Interviewer: An arginine on one of the target's helices sits amid the site this nanobody covers. The target is a glutaredoxin domain-containing protein from Planctomycetota.

Target sequence: MNPTGELLVFTQETCPKCDEAKKKLKAAGMEYKEIRVDTIEGRAEFALHISSINTTPAFYYNGAEYRKVEDVLKQRGK

Starting nanobody: QVQLQESGGGLVQPGGSLRLSCAASGLTFPIYSASWYRQAPGKERELVATTTSSSGSAQYADSVKGRFTISRDNAKNTVSLQMNSLKPEDTAVYYCNLLVDEYDGGRFYWGQGTQVTVSS

Here is the predicted structure of the unmutated complex.
């Protein structure tokens, strides 16, 4: 099975860049699962997927991690 | 540069207590969230305790609830983990992790780790 990888968006509760990224994803019609890294479950999920990015927001899509929402949007339709 | 220094690890008997500390230096932005991870030999690193940003309240792994307490002193940029009723399965290297609120996003910093050994 190869679902298009679920887009994971790692955020924190108070994060203007996270809010901006979510608005851009919504406007582009790109569905995502938001994972709050200020919870124990979210920090565990972050550690499973993100190895080189040490900032929020962070993105995981189709087996790759991304630092910028714009780079994730470029993967749409590929 | 931001540096984290962990201390307080050591050898303790089952049922004993230890208090870990994590002191941050070079920090120019406020700490948003603080966490403790641990890694036992041959196992993946696991999150043990974390603060929440909005209330300063804490969340814990089920295996340590009621025994461990995370606390922080924002004026001194210090995070602590009080570990009570220690068990042999708590044996691990414990790592401090800080999520720092830089500009309009966050950044993670890690400590070097401190060994905790619980053995009879």
């Amino acid at each position: 099975m190869n679902p298009t990888g679920e887009l994971l968006v790692f955020t924190q509760e108070t994060c203007p860049k996270c809010d901006e990224a979510k608005k851009k994803l919504k406007a582009a019609g790109m569905e995502y699962k938001e994972i709050r890294v200020d919870t124990i479950e979210g920090r565990a999920e972050f550690a499973l997927h993100i190895s080189s990015i040490n900032t929020t927001p962070a993105f995981y899509y189709n087996g790759a991690e991304y630092r910028k929402v714009e780079d994730v949007l470029k993967q749409r339709g590929k | 540069q931001v540096q984290l220094q962990e201390s307080g690890g050591g050898l303790v008997q089952p049922g004993g207590s230890l208090r870990l500390s994590c002191a941050a230096s070079g920090l120019t932005f406020p700490i948003y969230s603080a966490s403790w991870y641990r890694q036992a030999p041959g196992k993946e690193r696991e999150l043990v305790a974390t603060t929440t940003s909005s209330s300063g309240s804490a969340q814990y792994a089920d295996s340590v609830k009621g025994r461990f307490t995370i606390s922080r002193d924002n004026a001194k940029n210090t995070v602590s983990l009080q570990m009570n009723s220690l068990k042999p399965e708590d044996t691990a290297v414990y790592y401090c992790n800080l999520l720092v609120d830089e500009y309009d996003g966050g950044r993670f910093y890690w400590g070097q780790g401190t060994q905790v050994t619980v053995s009879s």

Numbering runs sequentially along each chain, without an antibody scheme. How does the nanobody meet that arginine, R43?

Designer: Its S35 and N97 hydrogen-bond to it, while L47 and F108 rest against it. CDR2 lies by the target's I40, and CDR3 makes backbone hydrogen bonds with the target's K17, N54 and T56. Every structure and outcome here is computed, not measured.

Interviewer: Each mutant changes the best nanobody so far, the reference. Is binding impaired by T50I, A58G and N97D?

Designer: Not at all; it's predicted to be greatly enhanced. In CDR2, threonine touches only the target's I40, whereas isoleucine also reaches D38, T39 and R43. In CDR3, D97 turns a hydrogen bond with R43 into a salt bridge. Position 58 makes no lasting contact either way. Broader packing and charge pairing plausibly share the credit, and this mutant becomes the reference.

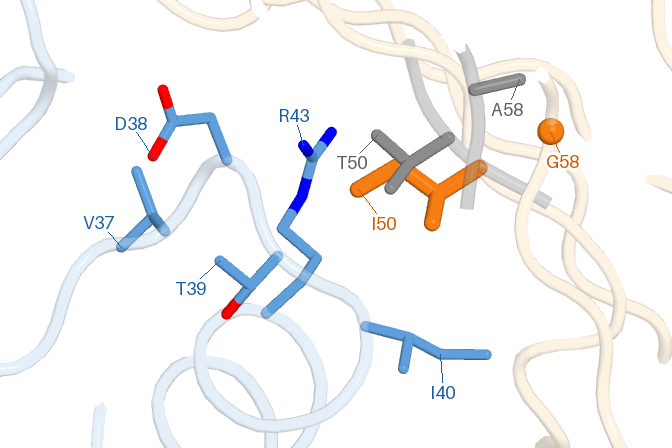
T50I and A58G beside the target's D38, T39, I40 and R43, with old side chains gray, new ones orange and target residues blue. These views use one predicted model apiece and draw its polar contacts as dashes; some don't hold up in repeat predictions, and the text doesn't count them.

Interviewer: Pick the word for binding with Q59V and D104Y: stronger or weaker?

Designer: Much weaker, by prediction, with no reliable placement of the nanobody. Valine can't reproduce Q59's hydrogen bond to the target's I40 backbone, and tyrosine may crowd the spot where D104 lies against the target's K17.

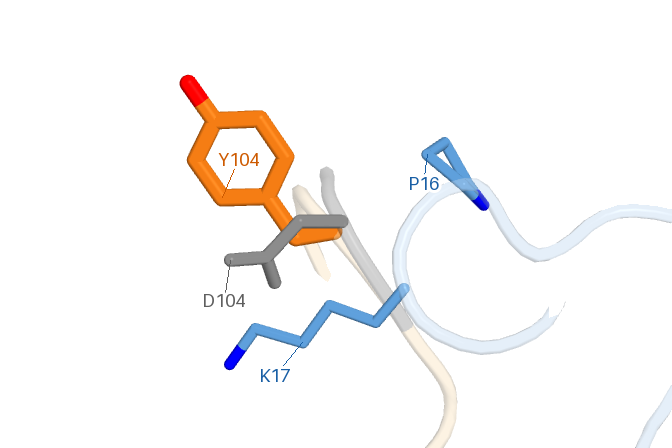
D104Y near the target's P16 and K17.

Interviewer: Are S54K, Q59V and D101Q likely to hurt the interaction?

Designer: Yes, they're predicted to hurt it. V59 still touches the target's I40 but loses the hydrogen bond. Q101 trades a hydrogen bond to the target's Q12 for contact with T14, and K54 loses serine's faint touch on E13. New polar contacts from the nanobody's Y32 and D104 apparently don't compensate.

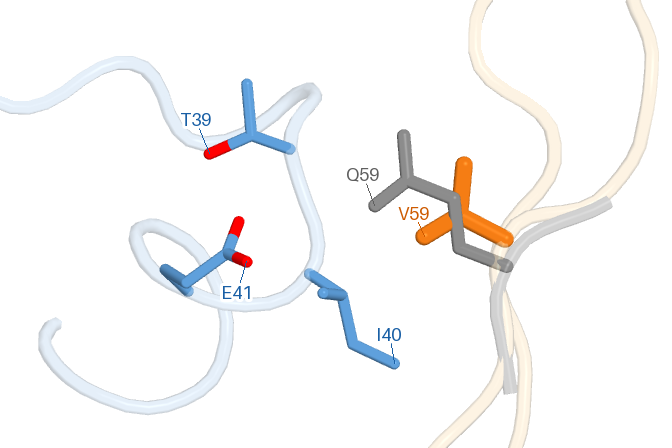
Q59V near the target's T39, I40 and E41.

Interviewer: Would R107E and F108N leave the nanobody binding any differently from the reference?

Designer: Yes, far more weakly in the model, which finds no dependable complex. In the reference, R107 leans on the target's T55 and F108 nestles among V37, R43, F46, N54 and T56. A small polar asparagine probably can't fill that largely hydrophobic patch, though the charge reversal next door may contribute.

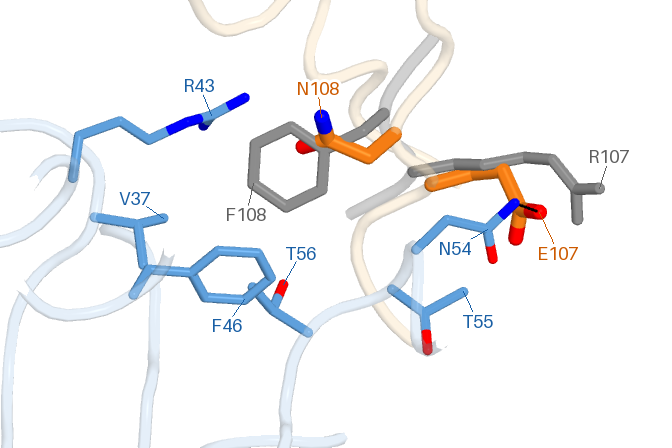
F108N and R107E by the target's V37, R43, F46 and T55.

Interviewer: Tell me whether Y32N and S53G affect binding.

Designer: They don't appear to; predicted binding is about equal. In CDR1, Y32 only grazes the target's Q12 and T14, while asparagine contacts Q12 and hydrogen-bonds to the E13 backbone. Position 53 stays uninvolved. The nanobody's W110 loses contact with the target's N54, perhaps offsetting the gain. The reference stays.

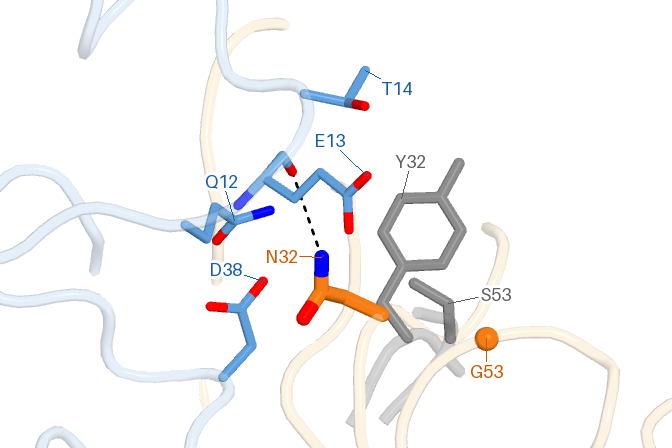
Y32N and S53G near the target's Q12, E13, T14 and D38.

Interviewer: Good or bad for binding: S54Y and F108E?

Designer: Bad, the prediction says. Y54 settles against the target's E13, and E108 forms a salt bridge with R43 while keeping the backbone bond to N54. But the ring's contacts with V37, F46 and T56 vanish. Charge pairing here seems a poor substitute for hydrophobic packing.

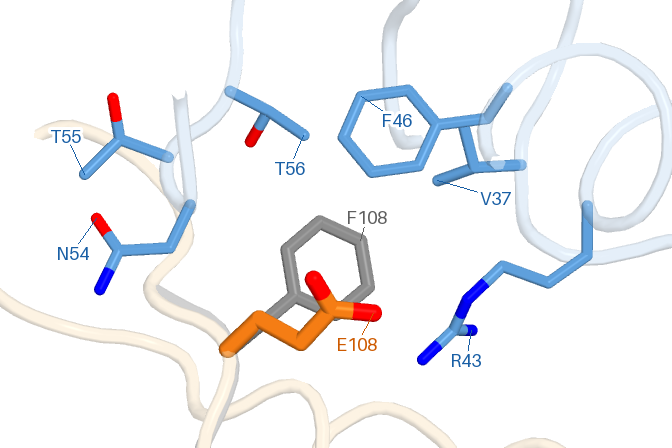
F108E among the target's V37, R43, F46 and N54.

Interviewer: Is binding impaired by S33R, D101Q and G106R?

Designer: Yes, severely, as modelled, and no trustworthy pose emerges. In the reference, S33 hydrogen-bonds to the target's R43, D101 to Q12, and G106's backbone to T56. Arginine at 33 could repel R43, and at 106 it could obstruct the close backbone approach.

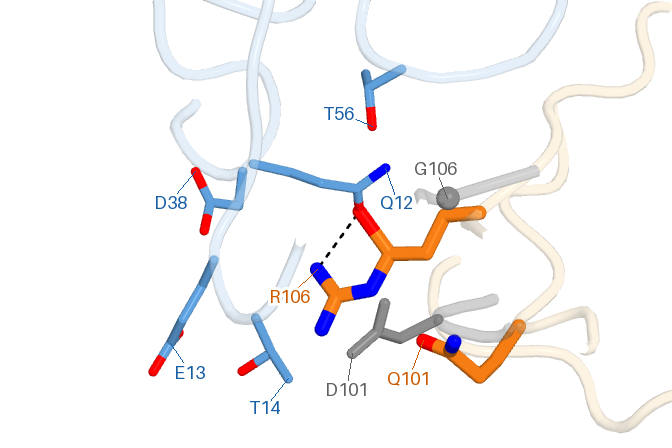
G106R and D101Q near the target's Q12, T14 and T56.

Interviewer: Stronger or weaker with S33A and D101G?

Designer: Weaker, by prediction. Both remove a hydrogen-bonding group: A33 lets go of the target's R43, and G101 merely brushes Q12. The nanobody's Q59 also loses its bond to the I40 backbone. These small polar contacts seem to matter collectively.

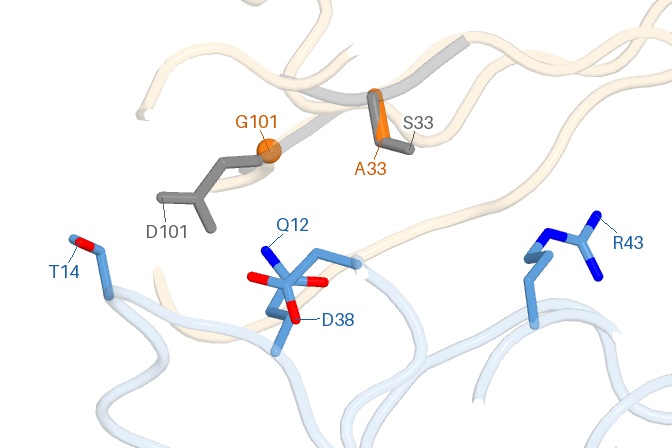
D101G and S33A near the target's Q12, D38 and R43.

Interviewer: Are D101G, R107F and F108Y likely to hurt?

Designer: Yes, badly, in a prediction that yields no credible arrangement. Glycine again removes the side chain that bonds to the target's Q12, and a ring replaces the flexible arginine against T55. Tyrosine's added hydroxyl may fit poorly near V37 and F46, but I can't separate these effects.

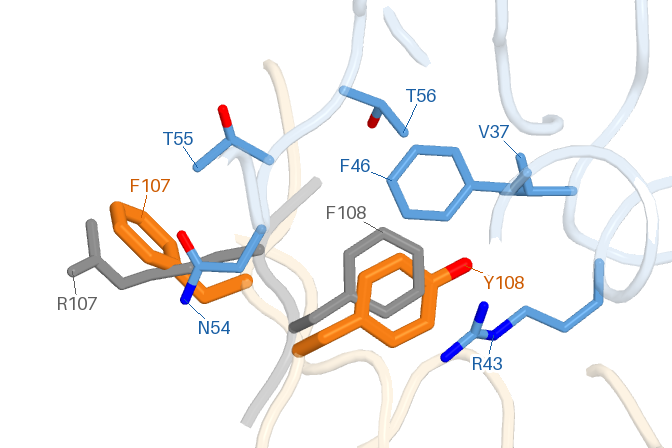
F108Y and R107F by the target's V37, F46 and T55.

Interviewer: Would Y103V, D104L and F108L change binding relative to the reference?

Designer: Yes, it's expected to weaken. L104 adds contact with the target's P16, which V103 also skims. L108 keeps F46 and N54 but misses V37, R43 and T56, and the nanobody's Q59 comes away from I40. Being hydrophobic may not suffice at 108; the ring's breadth seems useful.

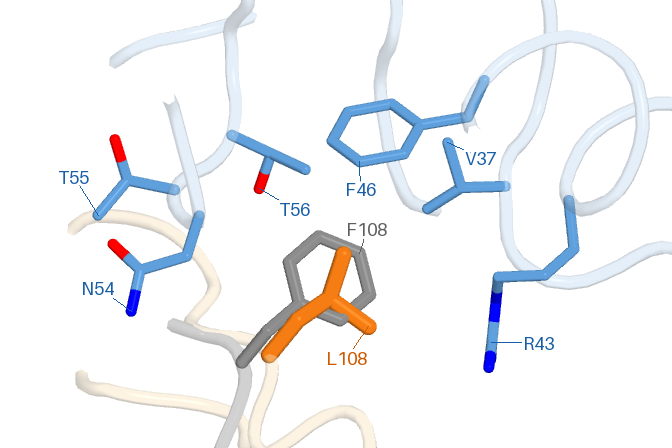
F108L among the target's V37, R43, F46 and T56.

Interviewer: Tell me whether Q59Y, G105Q and G106N affect binding.

Designer: They seem to: predicted binding weakens sharply, leaving the pose uncertain. In the reference, G105 passes lightly over the target's Q12, C15 and T56, and G106 bonds to T56. Glycines permit tight turns and close approaches that side chains could spoil. Q59Y also removes the amide that bonds to I40.

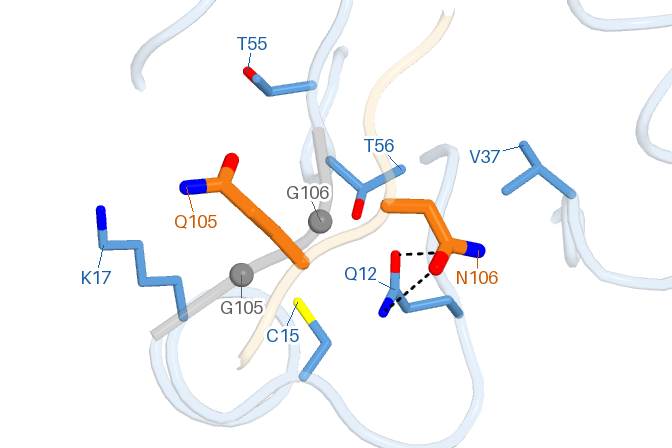
G106N and G105Q near the target's Q12, C15 and T56.

Interviewer: Good or bad: I50H and G106N?

Designer: Very bad, by computation, with no convincing docking. Histidine puts a polar ring where isoleucine spreads over the target's D38 to I40 and R43. Asparagine again adds bulk where the nanobody's backbone meets T56. Either could be responsible.

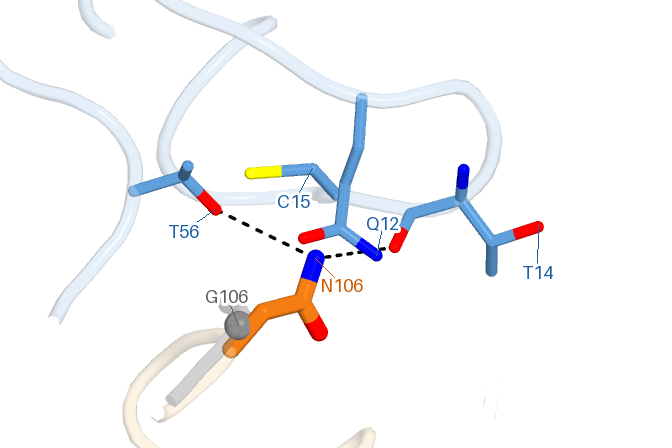
G106N near the target's Q12, C15 and T56.

Interviewer: Is binding impaired by S33H and R107T?

Designer: Yes, heavily, according to a model that can't settle on a complex. Histidine may be too large for the space where S33 bonds to the target's R43. Threonine shortens the side chain lying along T55 and removes its charge.

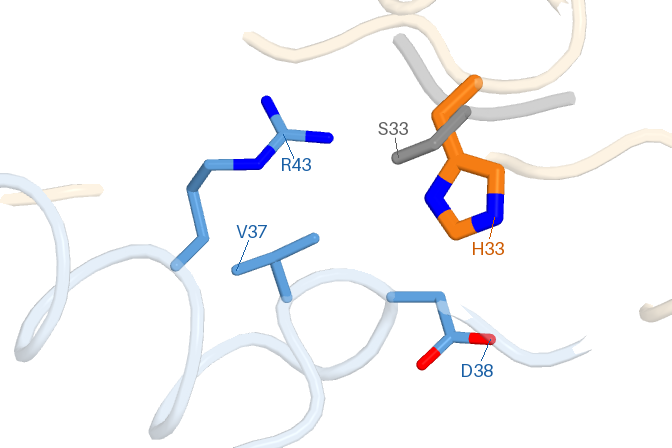
S33H near the target's V37, D38 and R43.

Interviewer: Stronger or weaker with I50A and G106L?

Designer: Far weaker, as predicted, again without a reliable pose. Alanine lacks isoleucine's reach around the target's I40, and leucine may crowd T56. Charged, polar and hydrophobic replacements at 106 all fare alike, which suggests a need for glycine, although each comes with other mutations.

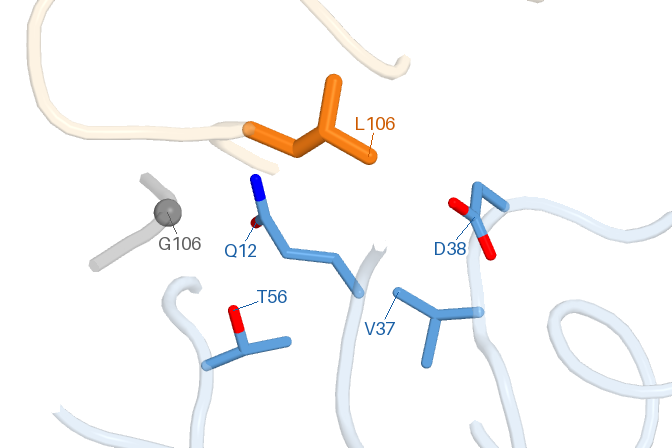
G106L near the target's Q12, V37 and T56.

Interviewer: Are S53G and D104G likely to hurt the interaction?

Designer: No, they're predicted to help. G104 gives up side-chain contact with the target's K17 but keeps the backbone bond. The nanobody's Y103 gains a backbone hydrogen bond to K17, and Y32 engages T14. G53 just grazes D38, which the nanobody's T52 leaves. Extra flexibility may let the loops seat better. This is the new reference.

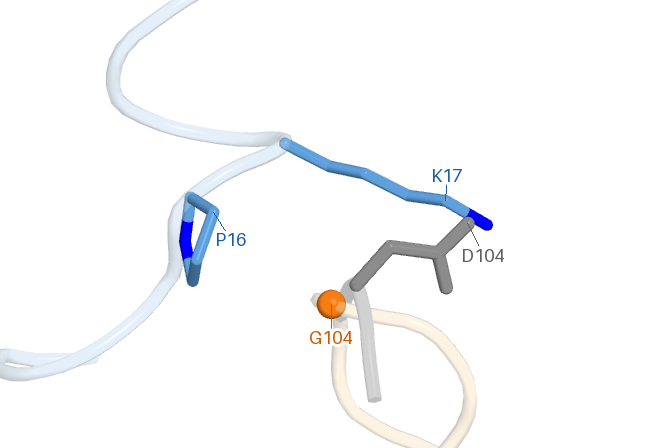
D104G near the target's P16 and K17.

Interviewer: Would Y32L, L99S and G104I make it bind differently from that reference?

Designer: Yes, much more weakly, by prediction, and its placement becomes doubtful. Leucine can't make Y32's hydrogen bonds to the target's D38 and the E13 and T14 backbone. Serine shrinks L99's surface against Q12, and branched isoleucine may restrict the loop beside K17.

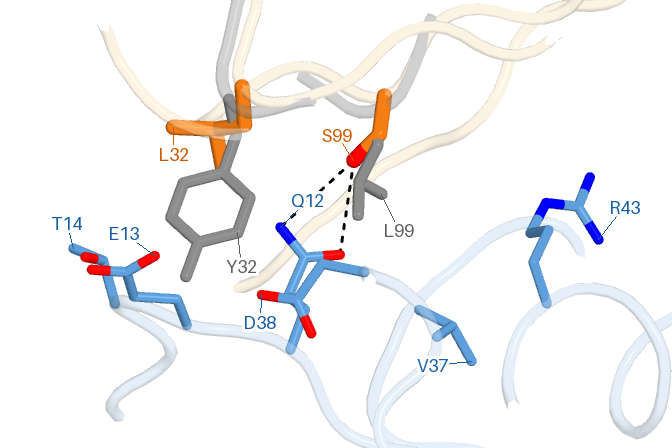
Y32L and L99S near the target's Q12, E13, T14 and D38.

Interviewer: Tell me whether Y32N and I50T affect binding.

Designer: They seem to: modelled binding weakens. N32 keeps only faint contact with the target's Q12 to T14 and D38, and T50 retreats to I40 alone. The nanobody's S54 also loses a hydrogen bond to E13. Since Y32N appears earlier without harm, I suspect I50T, though the background differs.

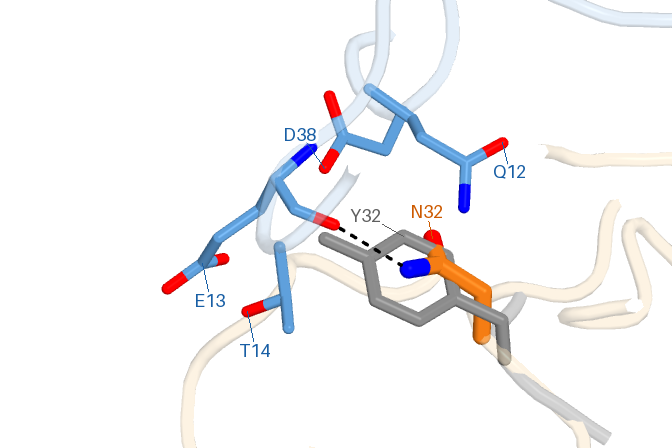
Y32N near the target's Q12, E13, T14 and D38.

Interviewer: Good or bad for binding: Y32N and S35G?

Designer: Good, the prediction says. Of tyrosine's contacts, N32 keeps the bond to the target's E13 backbone. G35 gives up a hydrogen bond to R43, but the nanobody's S33 gains one and touches D38, while L47 reaches A44. Trimming position 35 may let its neighbours fit better; the contacts alone don't clearly explain the gain. Both mutations join the reference.

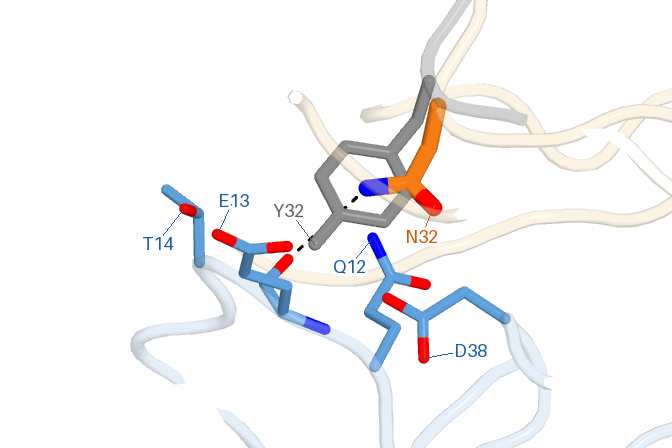
Y32N beside the target's Q12, E13, T14 and D38.

Interviewer: Is binding impaired by I50T, Y103G and G104D?

Designer: Yes, it's predicted to be impaired. T50 again touches only the target's I40. G103 loses the backbone bond to K17, though D104 regains side-chain contact there. The nanobody's Y37 and F108 both disengage from R43, and new backbone bonds from S33 and G53 evidently don't make up for the losses.

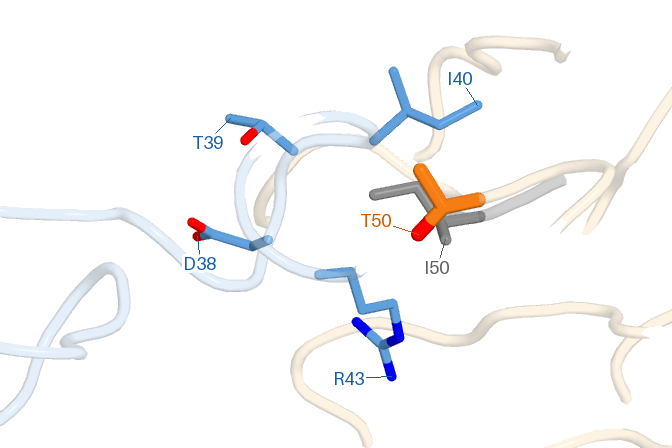
I50T near the target's D38, T39, I40 and R43.

Interviewer: Which design comes out best overall?

Designer: The one carrying Y32N, S35G, T50I, S53G, A58G, N97D and D104G. It has a confidently modelled interface and is predicted to bind far better than the start.

Final nanobody: QVQLQESGGGLVQPGGSLRLSCAASGLTFPINSAGWYRQAPGKERELVAITTGSSGSGQYADSVKGRFTISRDNAKNTVSLQMNSLKPEDTAVYYCDLLVDEYGGGRFYWGQGTQVTVSS

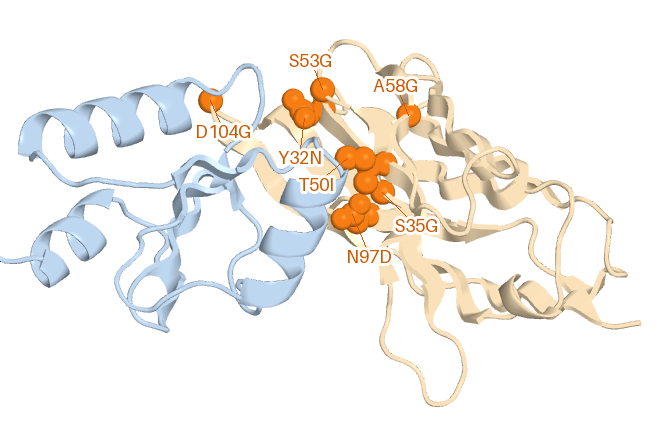
The whole final complex, with the target pale blue, the nanobody pale orange and side chains that differ from the start as orange spheres.

Interviewer: So what does this target want from a binder?

Designer: The predictions favor surrounding the target's R43 with an aspartate at nanobody position 97 and hydrogen-bonding partners at 33 and 37. They favor isoleucine at 50, with L47 and Q59 alongside, around the target's I40, and phenylalanine at 108 against V37 and F46. Glycine suits 104 and 106, where the backbone bonds to the target's K17 and T56, and arginine at 107 is best kept against T55. The target's Q12 and E13 are served by the nanobody's L99 and D101 and by asparagine at 32.

Since mutations always come in groups, single positions remain inferences. Still, the predictions disfavor bulk at 33 or 104 to 106, shrinking 50, dropping the hydrogen bonds at 59 and 101, and replacing F108, even to gain a salt bridge.